The target is a TonB-dependent receptor domain-containing protein from Enterobacteriaceae.

Target sequence: MATEMELGWKWHSVNDNHMAEITLYQIDSKDVQGYVGVIGYQALSNMGDSRSRGIEYLWKSKLTPNHSISLGGMFNQSEFTSGEHKNKRPAYTPSYSSLISWEGLYGKEQKWSSRIAVRFNGPFYFNEQNNLEQGHYTVVDASISWHPTKQYELSIYAKNIGDALYRTYAFGNKAQLGNPREIGVQGSINF

Starting nanobody (numbered sequentially, not by an antibody scheme): EVQLVESGGGQVETGGSLRLSCQASGSTLFINFMAWFRQRPGKEREFVATIDAQDGTTTYGSSVKGRFTISRDNAKSTVYLQMNSLKPEDTAVYYCYAKDHRGNSWGQGTQVTVSS

A model of the two together, with the target as the first chain:
Amino acid sequence: MATEMELGWKWHSVNDNHMAEITLYQIDSKDVQGYVGVIGYQALSNMGDSRSRGIEYLWKSKLTPNHSISLGGMFNQSEFTSGEHKNKRPAYTPSYSSLISWEGLYGKEQKWSSRIAVRFNGPFYFNEQNNLEQGHYTVVDASISWHPTKQYELSIYAKNIGDALYRTYAFGNKAQLGNPREIGVQGSINF
Amino acid sequence: EVQLVESGGGQVETGGSLRLSCQASGSTLFINFMAWFRQRPGKEREFVATIDAQDGTTTYGSSVKGRFTISRDNAKSTVYLQMNSLKPEDTAVYYCYAKDHRGNSWGQGTQVTVSS
């Protein structure tokens, strides 16, 4: 069970080319469940009560008819308020996260597009003891897409261009890494 | 607040396949990862599979690895569980789970029944 308090502010420019949102929040949760055990054999366990509070933000702008920027993110302070892990930070809860993206449209009828996204991920712990940590990391993705019709899309993409090394999961002496640099081609059909 | 709705459950014979869907709605921007759990009759809820919401890396429970595949559709905020080579012991209520900086969210579950 959780109890939430929020205070939000929203803004839109007169021509709707720009918008911003800011949310302050505090959430108090009872009987928070956490993962325990090795990879492949995890089980849920009651970790006690917790409090999560922070700021969430979103900004989007159409800077020109062909170029748009989006920024979204959060800053978070979370801790257990009761139980064995009182005053510890819940596992897998980054203290901040931000995504900045840019999209461009090109060519006749805007049939070509590009996207660049930069993700900043703050440090987090892999366990409720707070003794196994992933530090902050930054991932950059980019793509170029062709839209010959509204139904078809072909894309060339690069993910994790900087080949950042980070862990997405860890328990004991085992860990799962995030995807390394990846370059590929993708097609889709929308009905 | 994130809300999760599962679908795709049902009855199937041993060796069959089912595909579960979980659509996330509400404040989905900050979901860290999504997962499937299941609760077999008379047992506690157990881990099935997880997918990182940002880079798509996946982890599987040992009893389903090689038979189940978790995937996502970022545009629809939806996660799927493709269940192949189903066995009677896979009979359970399957729950969708999402974790974000605010806390944990659970779906109401969808029943999967595998008959002999």
């Amino acid at each position: 069970m959780a109890t939430e308090m929020e205070l939000g502010w929203k803004w839109h420019s007169v021509n709707d080319n720009h918008m911003a949102e800011i949310t302050l929040y505090q959430i108090d949760s009872k009987d928070v469940q956490g993962y325990v055990g090795v990879i492949g054999y995890q089980a849920l366990s009651n970790m006690g009560d917790s409090r999560s509070r922070g700021i969430e933000y979103l900004w989007k702008s159409k800077l020109t008819p062909n170029h748009s920027i989006s920024l979204g993110g959060m800053f978070n302070q979370s801790e257990f308020t009761s139980g064995e892990h009182k005053n510890k930070r819940p596992a897998y809860t980054p203290s901040y996260s931000s995504l900045i993206s840019w999209e461009g449209l090109y060519g006749k009828e805007q049939k070509w597009s590009s996207r660049i996204a930069v993700r900043f991920n703050g440090p987090f712990y892999f366990n409720e003891q707070n003794n196994l940590e992933q530090g902050h990391y930054t991932v950059v993705d980019a793509s170029i897409s062709w839209h010959p019709t509204k139904q078809y899309e072909l894309s060339i993409y690069a993910k994790n261009i900087g080949d950042a090394l980070y862990r997405t999961y860890a328990f004991g002496n085992k860990a799962q890494l995030g995807n390394p640099r990846e370059i590929g081609v993708q097609g889709s059909i929308n009905f | 607040e994130v809300q999760l709705v599962e679908s795709g459950g049902g009855q199937v014979e041993t060796g069959g396949s089912l595909r579960l869907s979980c659509q996330a709605s509400g404040s989905t921007l900050f979901i860290n990862f999504m997962a499937w759990f299941r609760q077999r009759p008379g047992k506690e809820r157990e881990f099935v599979a997880t997918i990182d919401a940002q880079d798509g890396t996946t982890t599987y429970g040992s009893s389903v690895k090689g038979r189940f595949t978790i995937s996502r559709d970022n545009a629809k905020s939806t996660v799927y569980l493709q269940m192949n080579s189903l066995k009677p012991e896979d009979t359970a209520v399957y729950y969708c789970y999402a974790k974000d900086h605010r806390g944990n969210s659970w779906g109401q579950g969808t029943q999967v029944t595998v008959s002999s």

Every structure and outcome here is a computed prediction, and none has been measured.

## Variant 1: Y97N

Y97, in the binder's CDR3, has no lasting contact with the target. Y97N is predicted to be neutral. The asparagine hydrogen-bonds to target Y35, apparently to little effect, and the starting nanobody remains the working design.

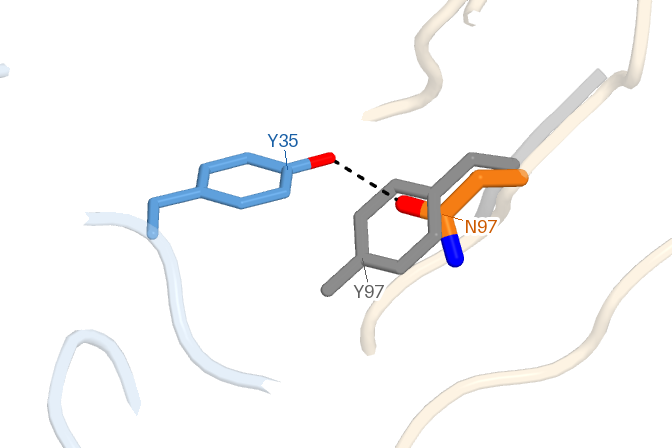
Y97N beside target Y35, with the old side chain in gray, the new one in orange and target residues in blue. In every panel, a dashed line is a polar contact in that particular model; a bond that most other predictions lack is treated as absent in the text.

## Variant 2: L29R

L29 in CDR1 also lacks a consistent partner. L29R is predicted to be beneficial and joins the working design. The arginine hydrogen-bonds to the backbone of target Y57, which leucine's side chain cannot do, and this probably explains the gain. Elsewhere, binder R45 meets target L44, while binder T58 loses its backbone hydrogen bond to target Q176.

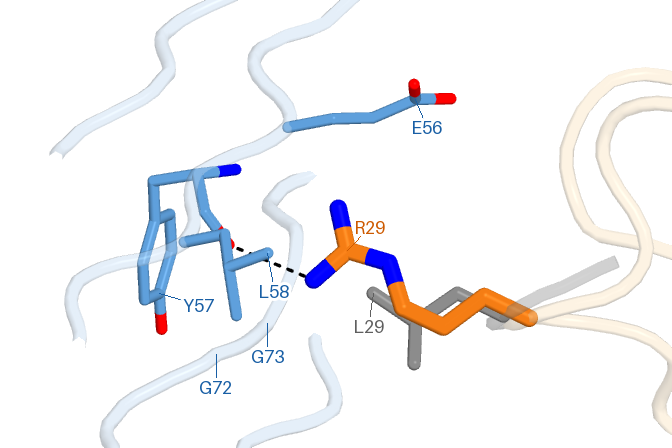
L29R with target E56, Y57, L58, G72 and G73.

## Variant 3: R102G

R102 in CDR3 forms salt bridges with target E4, E6 and E56 and lies against Y25 and I27. With R102G, predicted affinity falls sharply, and the complex cannot be modelled reliably. Glycine removes both the charge and the long side chain that seem to anchor the loop at this acidic patch.

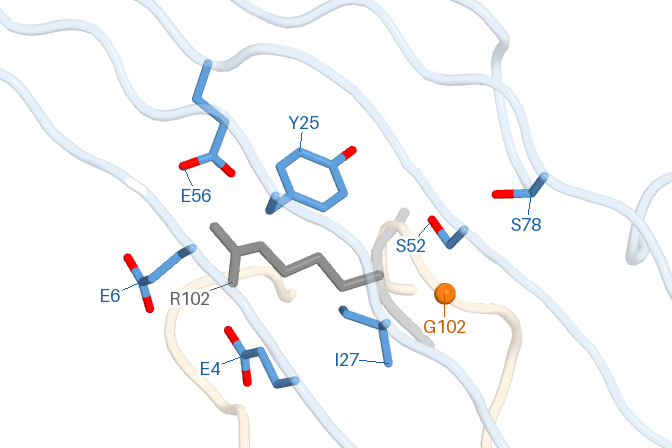
R102G with target E4, E6, Y25, I27, S52, E56 and S78.

## Variant 4: N32L

N32 in CDR1 hydrogen-bonds to the backbone of target Y92. N32L is predicted to be neutral and is not kept. Leucine rests against target Y92 and P94, so nonpolar contact may make up for the missing bond.

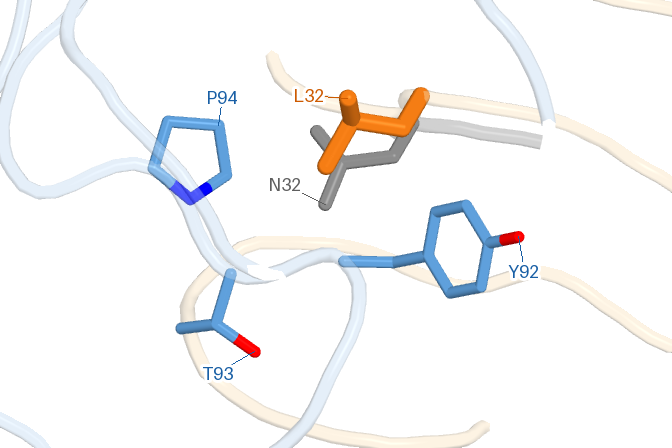
N32L with target Y92, T93 and P94.

## Variant 5: R29V/R102Y/N104K

Binder R29 and N104 hydrogen-bond to the backbones of target Y57 and Q33, respectively, and R102 engages the glutamates. Mutating them together gives a large predicted loss, with no dependable binding geometry. Losing R102 could be enough, given variant 3, but the effects cannot be separated.

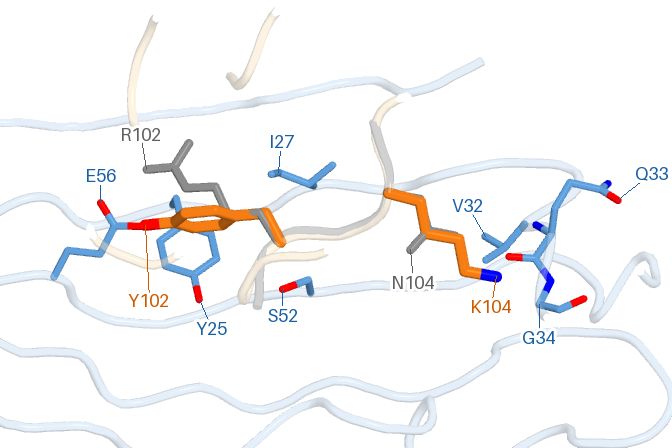
R102Y/N104K laid onto the earlier design's pose, with target Y25, I27, V32, Q33, G34, S52 and E56.

## Variant 6: F30K/D52L/T58N

F30 in CDR1 covers target E56, G73 and M74. In CDR2, D52 touches target T168 and T58 grazes Q176. The combination is predicted to be strongly deleterious.

L52 still meets target T168 and N58 gains a backbone hydrogen bond to Q176, but K30 finds no stable partner. The binder's R29 and D55 also lose hydrogen bonds. Removing the aromatic ring is a plausible cause, though it is not isolated here.

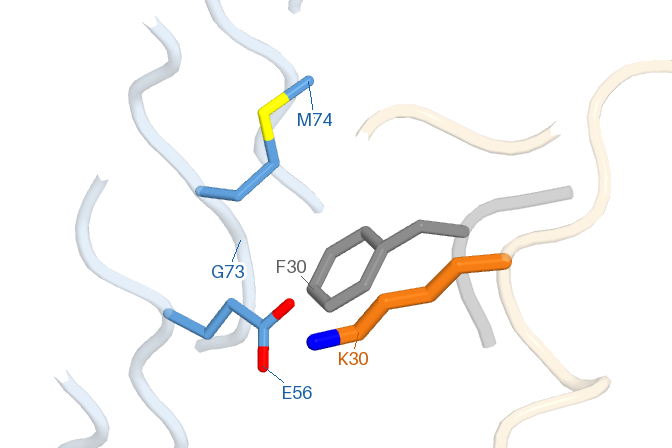
F30K with target E56, G73 and M74.

## Variant 7: F30Y

F30Y adds a hydroxyl to the ring that covers target E56, G73 and M74. Predicted affinity falls. Tyrosine keeps those contacts and hydrogen-bonds to the G73 backbone, but the bonds from binder R29 to target Y57 and from binder T57 to target T168 disappear. Accommodating the hydroxyl may shift the binder, costing more than the new bond returns.

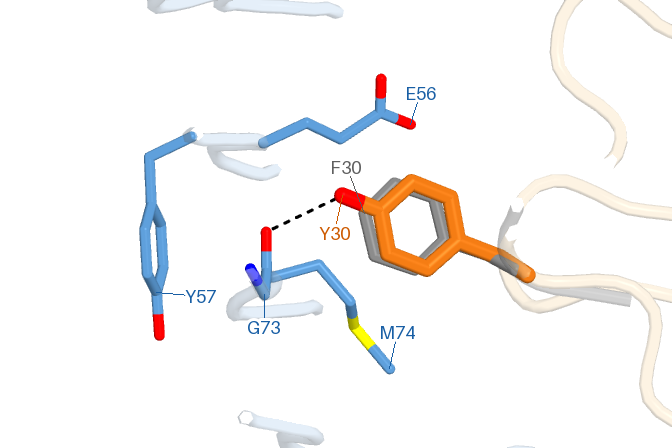
F30Y with target E56, Y57, G73 and M74.

## Variant 8: D52P

Binder D52 sits against target T168. D52P is predicted to be neutral, so the aspartate stays. Proline gives up that contact, and binder T57 loses its hydrogen bond to T168. A new salt bridge from binder D55 to target R119 may compensate.

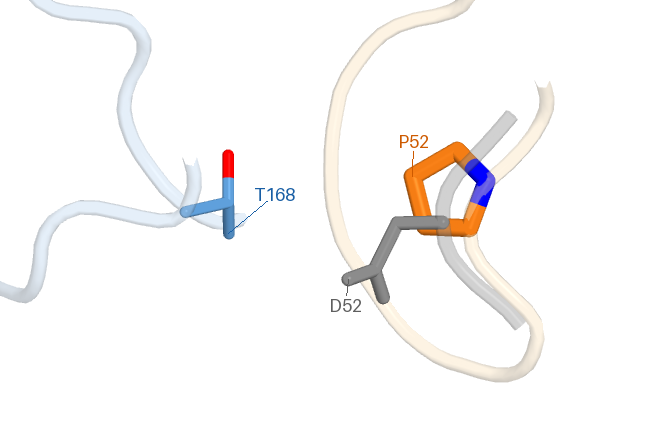
D52P beside target T168.

## Variant 9: K99E

K99 in CDR3 lies along target Y92 and hydrogen-bonds to T93. K99E brings a large predicted loss, and the binder's placement becomes uncertain. Glutamate is shorter, oppositely charged and unable to donate a side-chain hydrogen bond, so it is probably a poor substitute against this target loop.

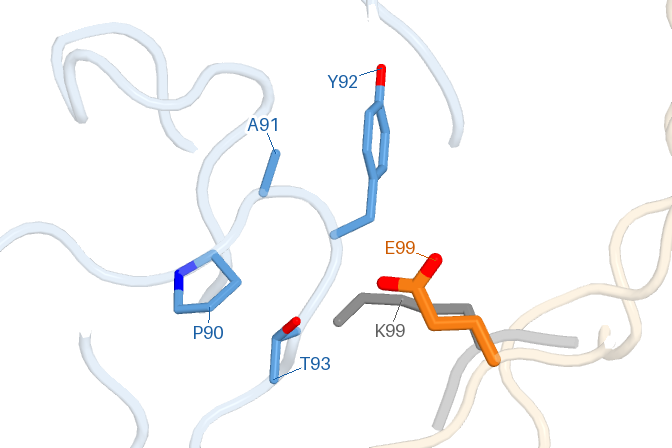
K99E with target P90, A91, Y92 and T93.

## Variant 10: D55L

D55 in CDR2 hydrogen-bonds to target Y166 and N179. D55L is predicted to be neutral and is set aside. Leucine trades these bonds for contact with target G178, suggesting that the polar network is replaceable.

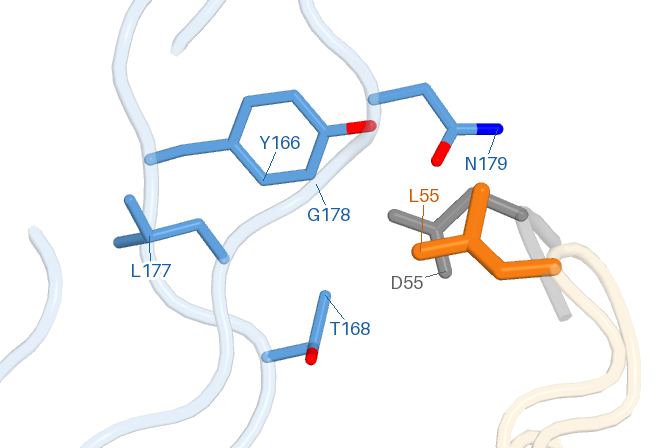
D55L with target Y166, T168, L177, G178 and N179.

## Variant 11: T57I

T57 in CDR2 hydrogen-bonds to target T168 and touches Q176 and G178. T57I yields a predicted gain and is carried forward. Isoleucine drops the hydrogen bond but keeps contact with G178, while binder D55 settles against target Y166, G178 and N179. A larger nonpolar side chain probably fits better over the backbone that the glycine leaves exposed.

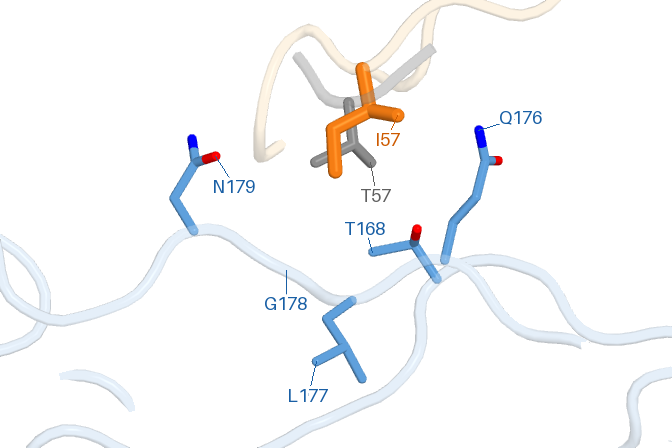
T57I with target T168, Q176, L177, G178 and N179.

## Variant 12: R102N

R102N puts a short amide in place of the arginine that pairs with target E4, E6 and E56. The mutation is predicted to be strongly deleterious, and no credible complex emerges. Polarity alone appears insufficient without arginine's reach and charge.

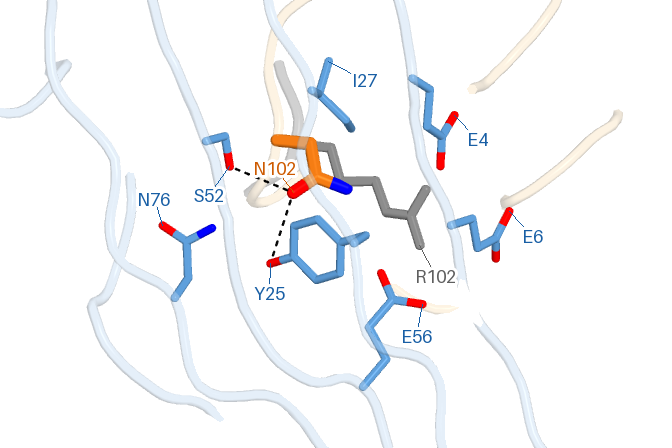
R102N with target E4, E6, Y25, I27, S52, E56 and N76.

## Variant 13: A53I/T59H/H101P

In CDR2, A53 has no regular partner and T59 only brushes target I39, Q42 and Q176. H101 in CDR3 contacts target Y25, E56, M74 and N76, hydrogen-bonding to E56 and, through its backbone, to S52 and N76. Predicted affinity rises, and all three mutations enter the working design.

I53 still has no consistent contact, whereas H59 leans on target I39 and Q176. P101 loses Y25 and E56 but stays against M74 and N76, and its backbone hydrogen bonds extend to target S78. Proline may stiffen CDR3 in a suitable shape and histidine may fill space, but neither can be credited alone.

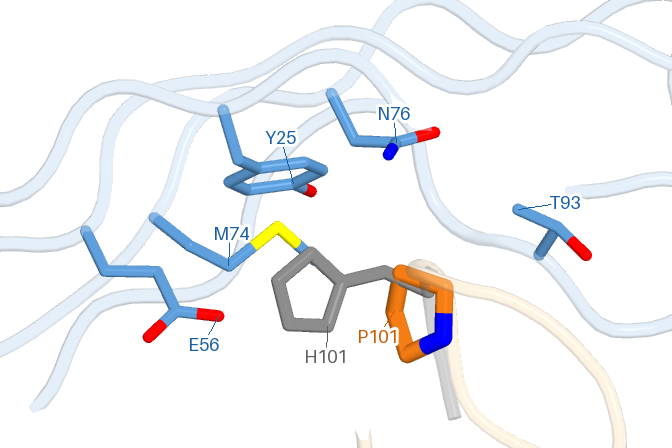
H101P with target Y25, E56, M74, N76 and T93.

## Variant 14: I57T

Binder I57 now rests on target Q176 and G178, and I57T restores the original threonine. The result is a large predicted loss. Threonine retains only Q176. Binder H59 gains contacts, but binder D55 loosens against target N179 and binder R29 loses its bond to target Y57. As in variant 11, nonpolar bulk here seems to help seat CDR2.

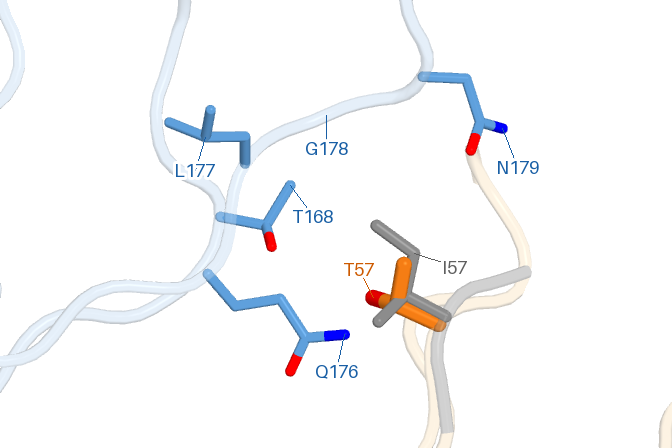
I57T with target T168, Q176, L177, G178 and N179.

## Variant 15: S27N/F30T/F33V

In CDR1, S27 skims target E56, F30 covers E56, G73 and M74, and F33 meets Y92. Predicted affinity falls steeply with these mutations. N27 remains marginal, T30 reaches only M74, V33 has no lasting partner, and R29 again loses its hydrogen bond. The smaller side chains at 30 and 33 probably leave gaps, though their shares are unknown.

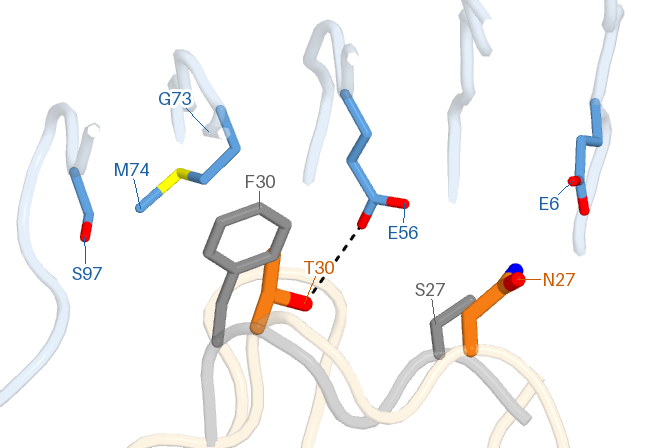
S27N/F30T with target E6, E56, G73, M74 and S97.

## Variant 16: P101R

Binder P101 nestles against target M74 and N76, with backbone hydrogen bonds to S52, N76 and S78. P101R is predicted to be strongly deleterious and leaves the binding mode unresolved. Both histidine and proline fit here, so the site may not tolerate arginine's length or charge.

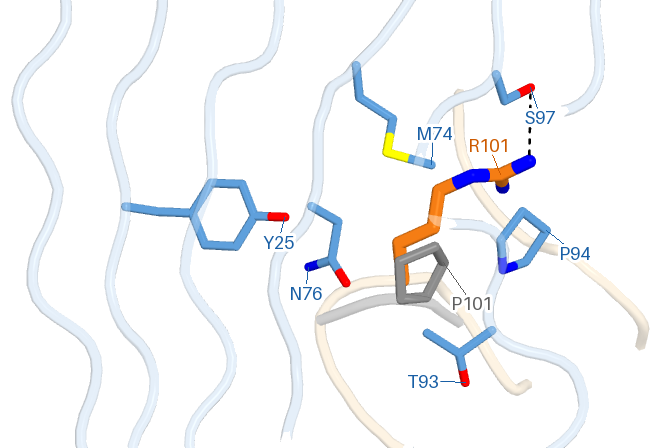
P101R with target Y25, M74, N76, T93, P94 and S97.

## Variant 17: H59K/P101K/R102H

Binder H59 touches target I39 and Q176, P101 sits at M74 and N76, and R102 now pairs with E6 and E56. Replacing them gives a large predicted loss and no trustworthy model of the complex. This fits the earlier sensitivity of positions 101 and 102, and says little about H59K itself.

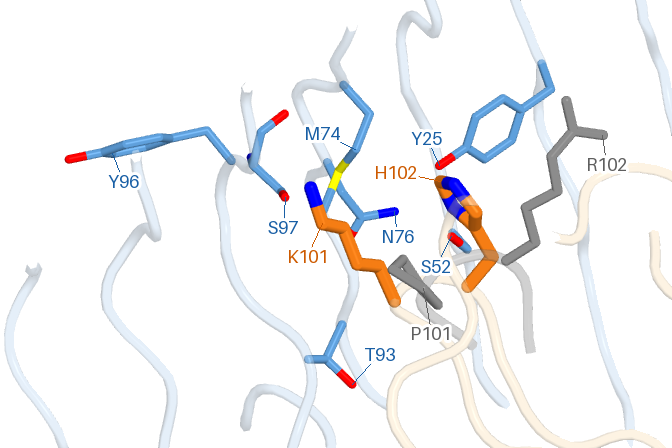
P101K/R102H laid onto the earlier design's pose, with target Y25, S52, M74, N76, T93, Y96 and S97.

## Variant 18: Y97F

Binder Y97 still has no persistent target contact. Y97F is predicted to be neutral and is not adopted. Phenylalanine touches target Y35, and binder F37 regains target L44, but as in variant 1, reaching Y35 from here seems to add little.

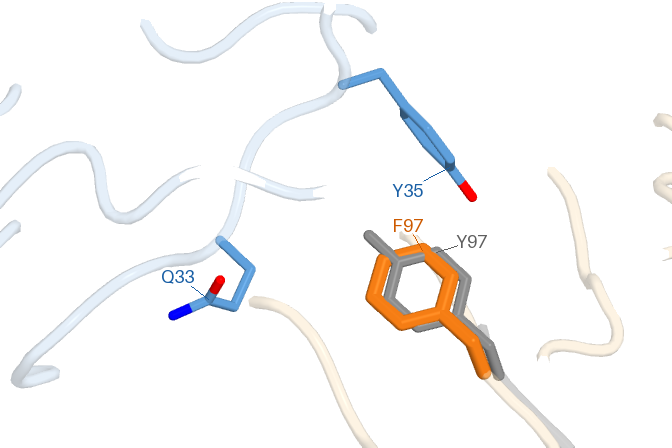
Y97F with target Q33 and Y35.

## What the predictions favor

The best design carries L29R/A53I/T57I/T59H/H101P. It shows a large predicted gain over the start, and its interface is modelled with confidence.

Final sequence: EVQLVESGGGQVETGGSLRLSCQASGSTRFINFMAWFRQRPGKEREFVATIDIQDGITHYGSSVKGRFTISRDNAKSTVYLQMNSLKPEDTAVYYCYAKDPRGNSWGQGTQVTVSS

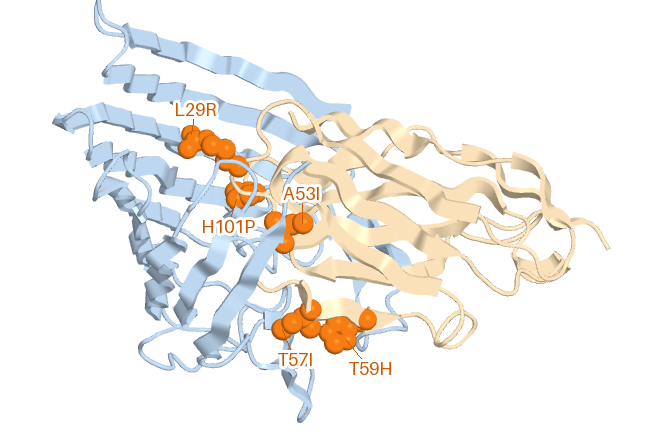
The whole final complex, with the target in pale blue, the binder in pale orange and side chains that differ from the start as orange spheres.

In CDR3, the predictions favor arginine at 102 against the target's acidic patch at E6 and E56, and lysine at 99 along Y92. Position 101 suits a compact ring beside target M74 and N76, although proline was introduced only alongside I53 and H59.

In CDR1, they favor arginine at 29 reaching the target Y57 backbone and phenylalanine at 30 over G73 and M74. Phenylalanine at 33 may also matter. In CDR2, nonpolar isoleucine at 57 is preferred over target Q176 and G178. Binder positions 32, 52, 55 and 97 tolerate the single mutations tried, without predicted benefit.

The changes to avoid are replacing R102, reversing the charge at 99, placing a long basic residue at 101 and returning to threonine at 57. Tyrosine at 30 is also disfavored despite its new hydrogen bond, so preserving the fit of existing contacts appears to matter more than adding polar ones.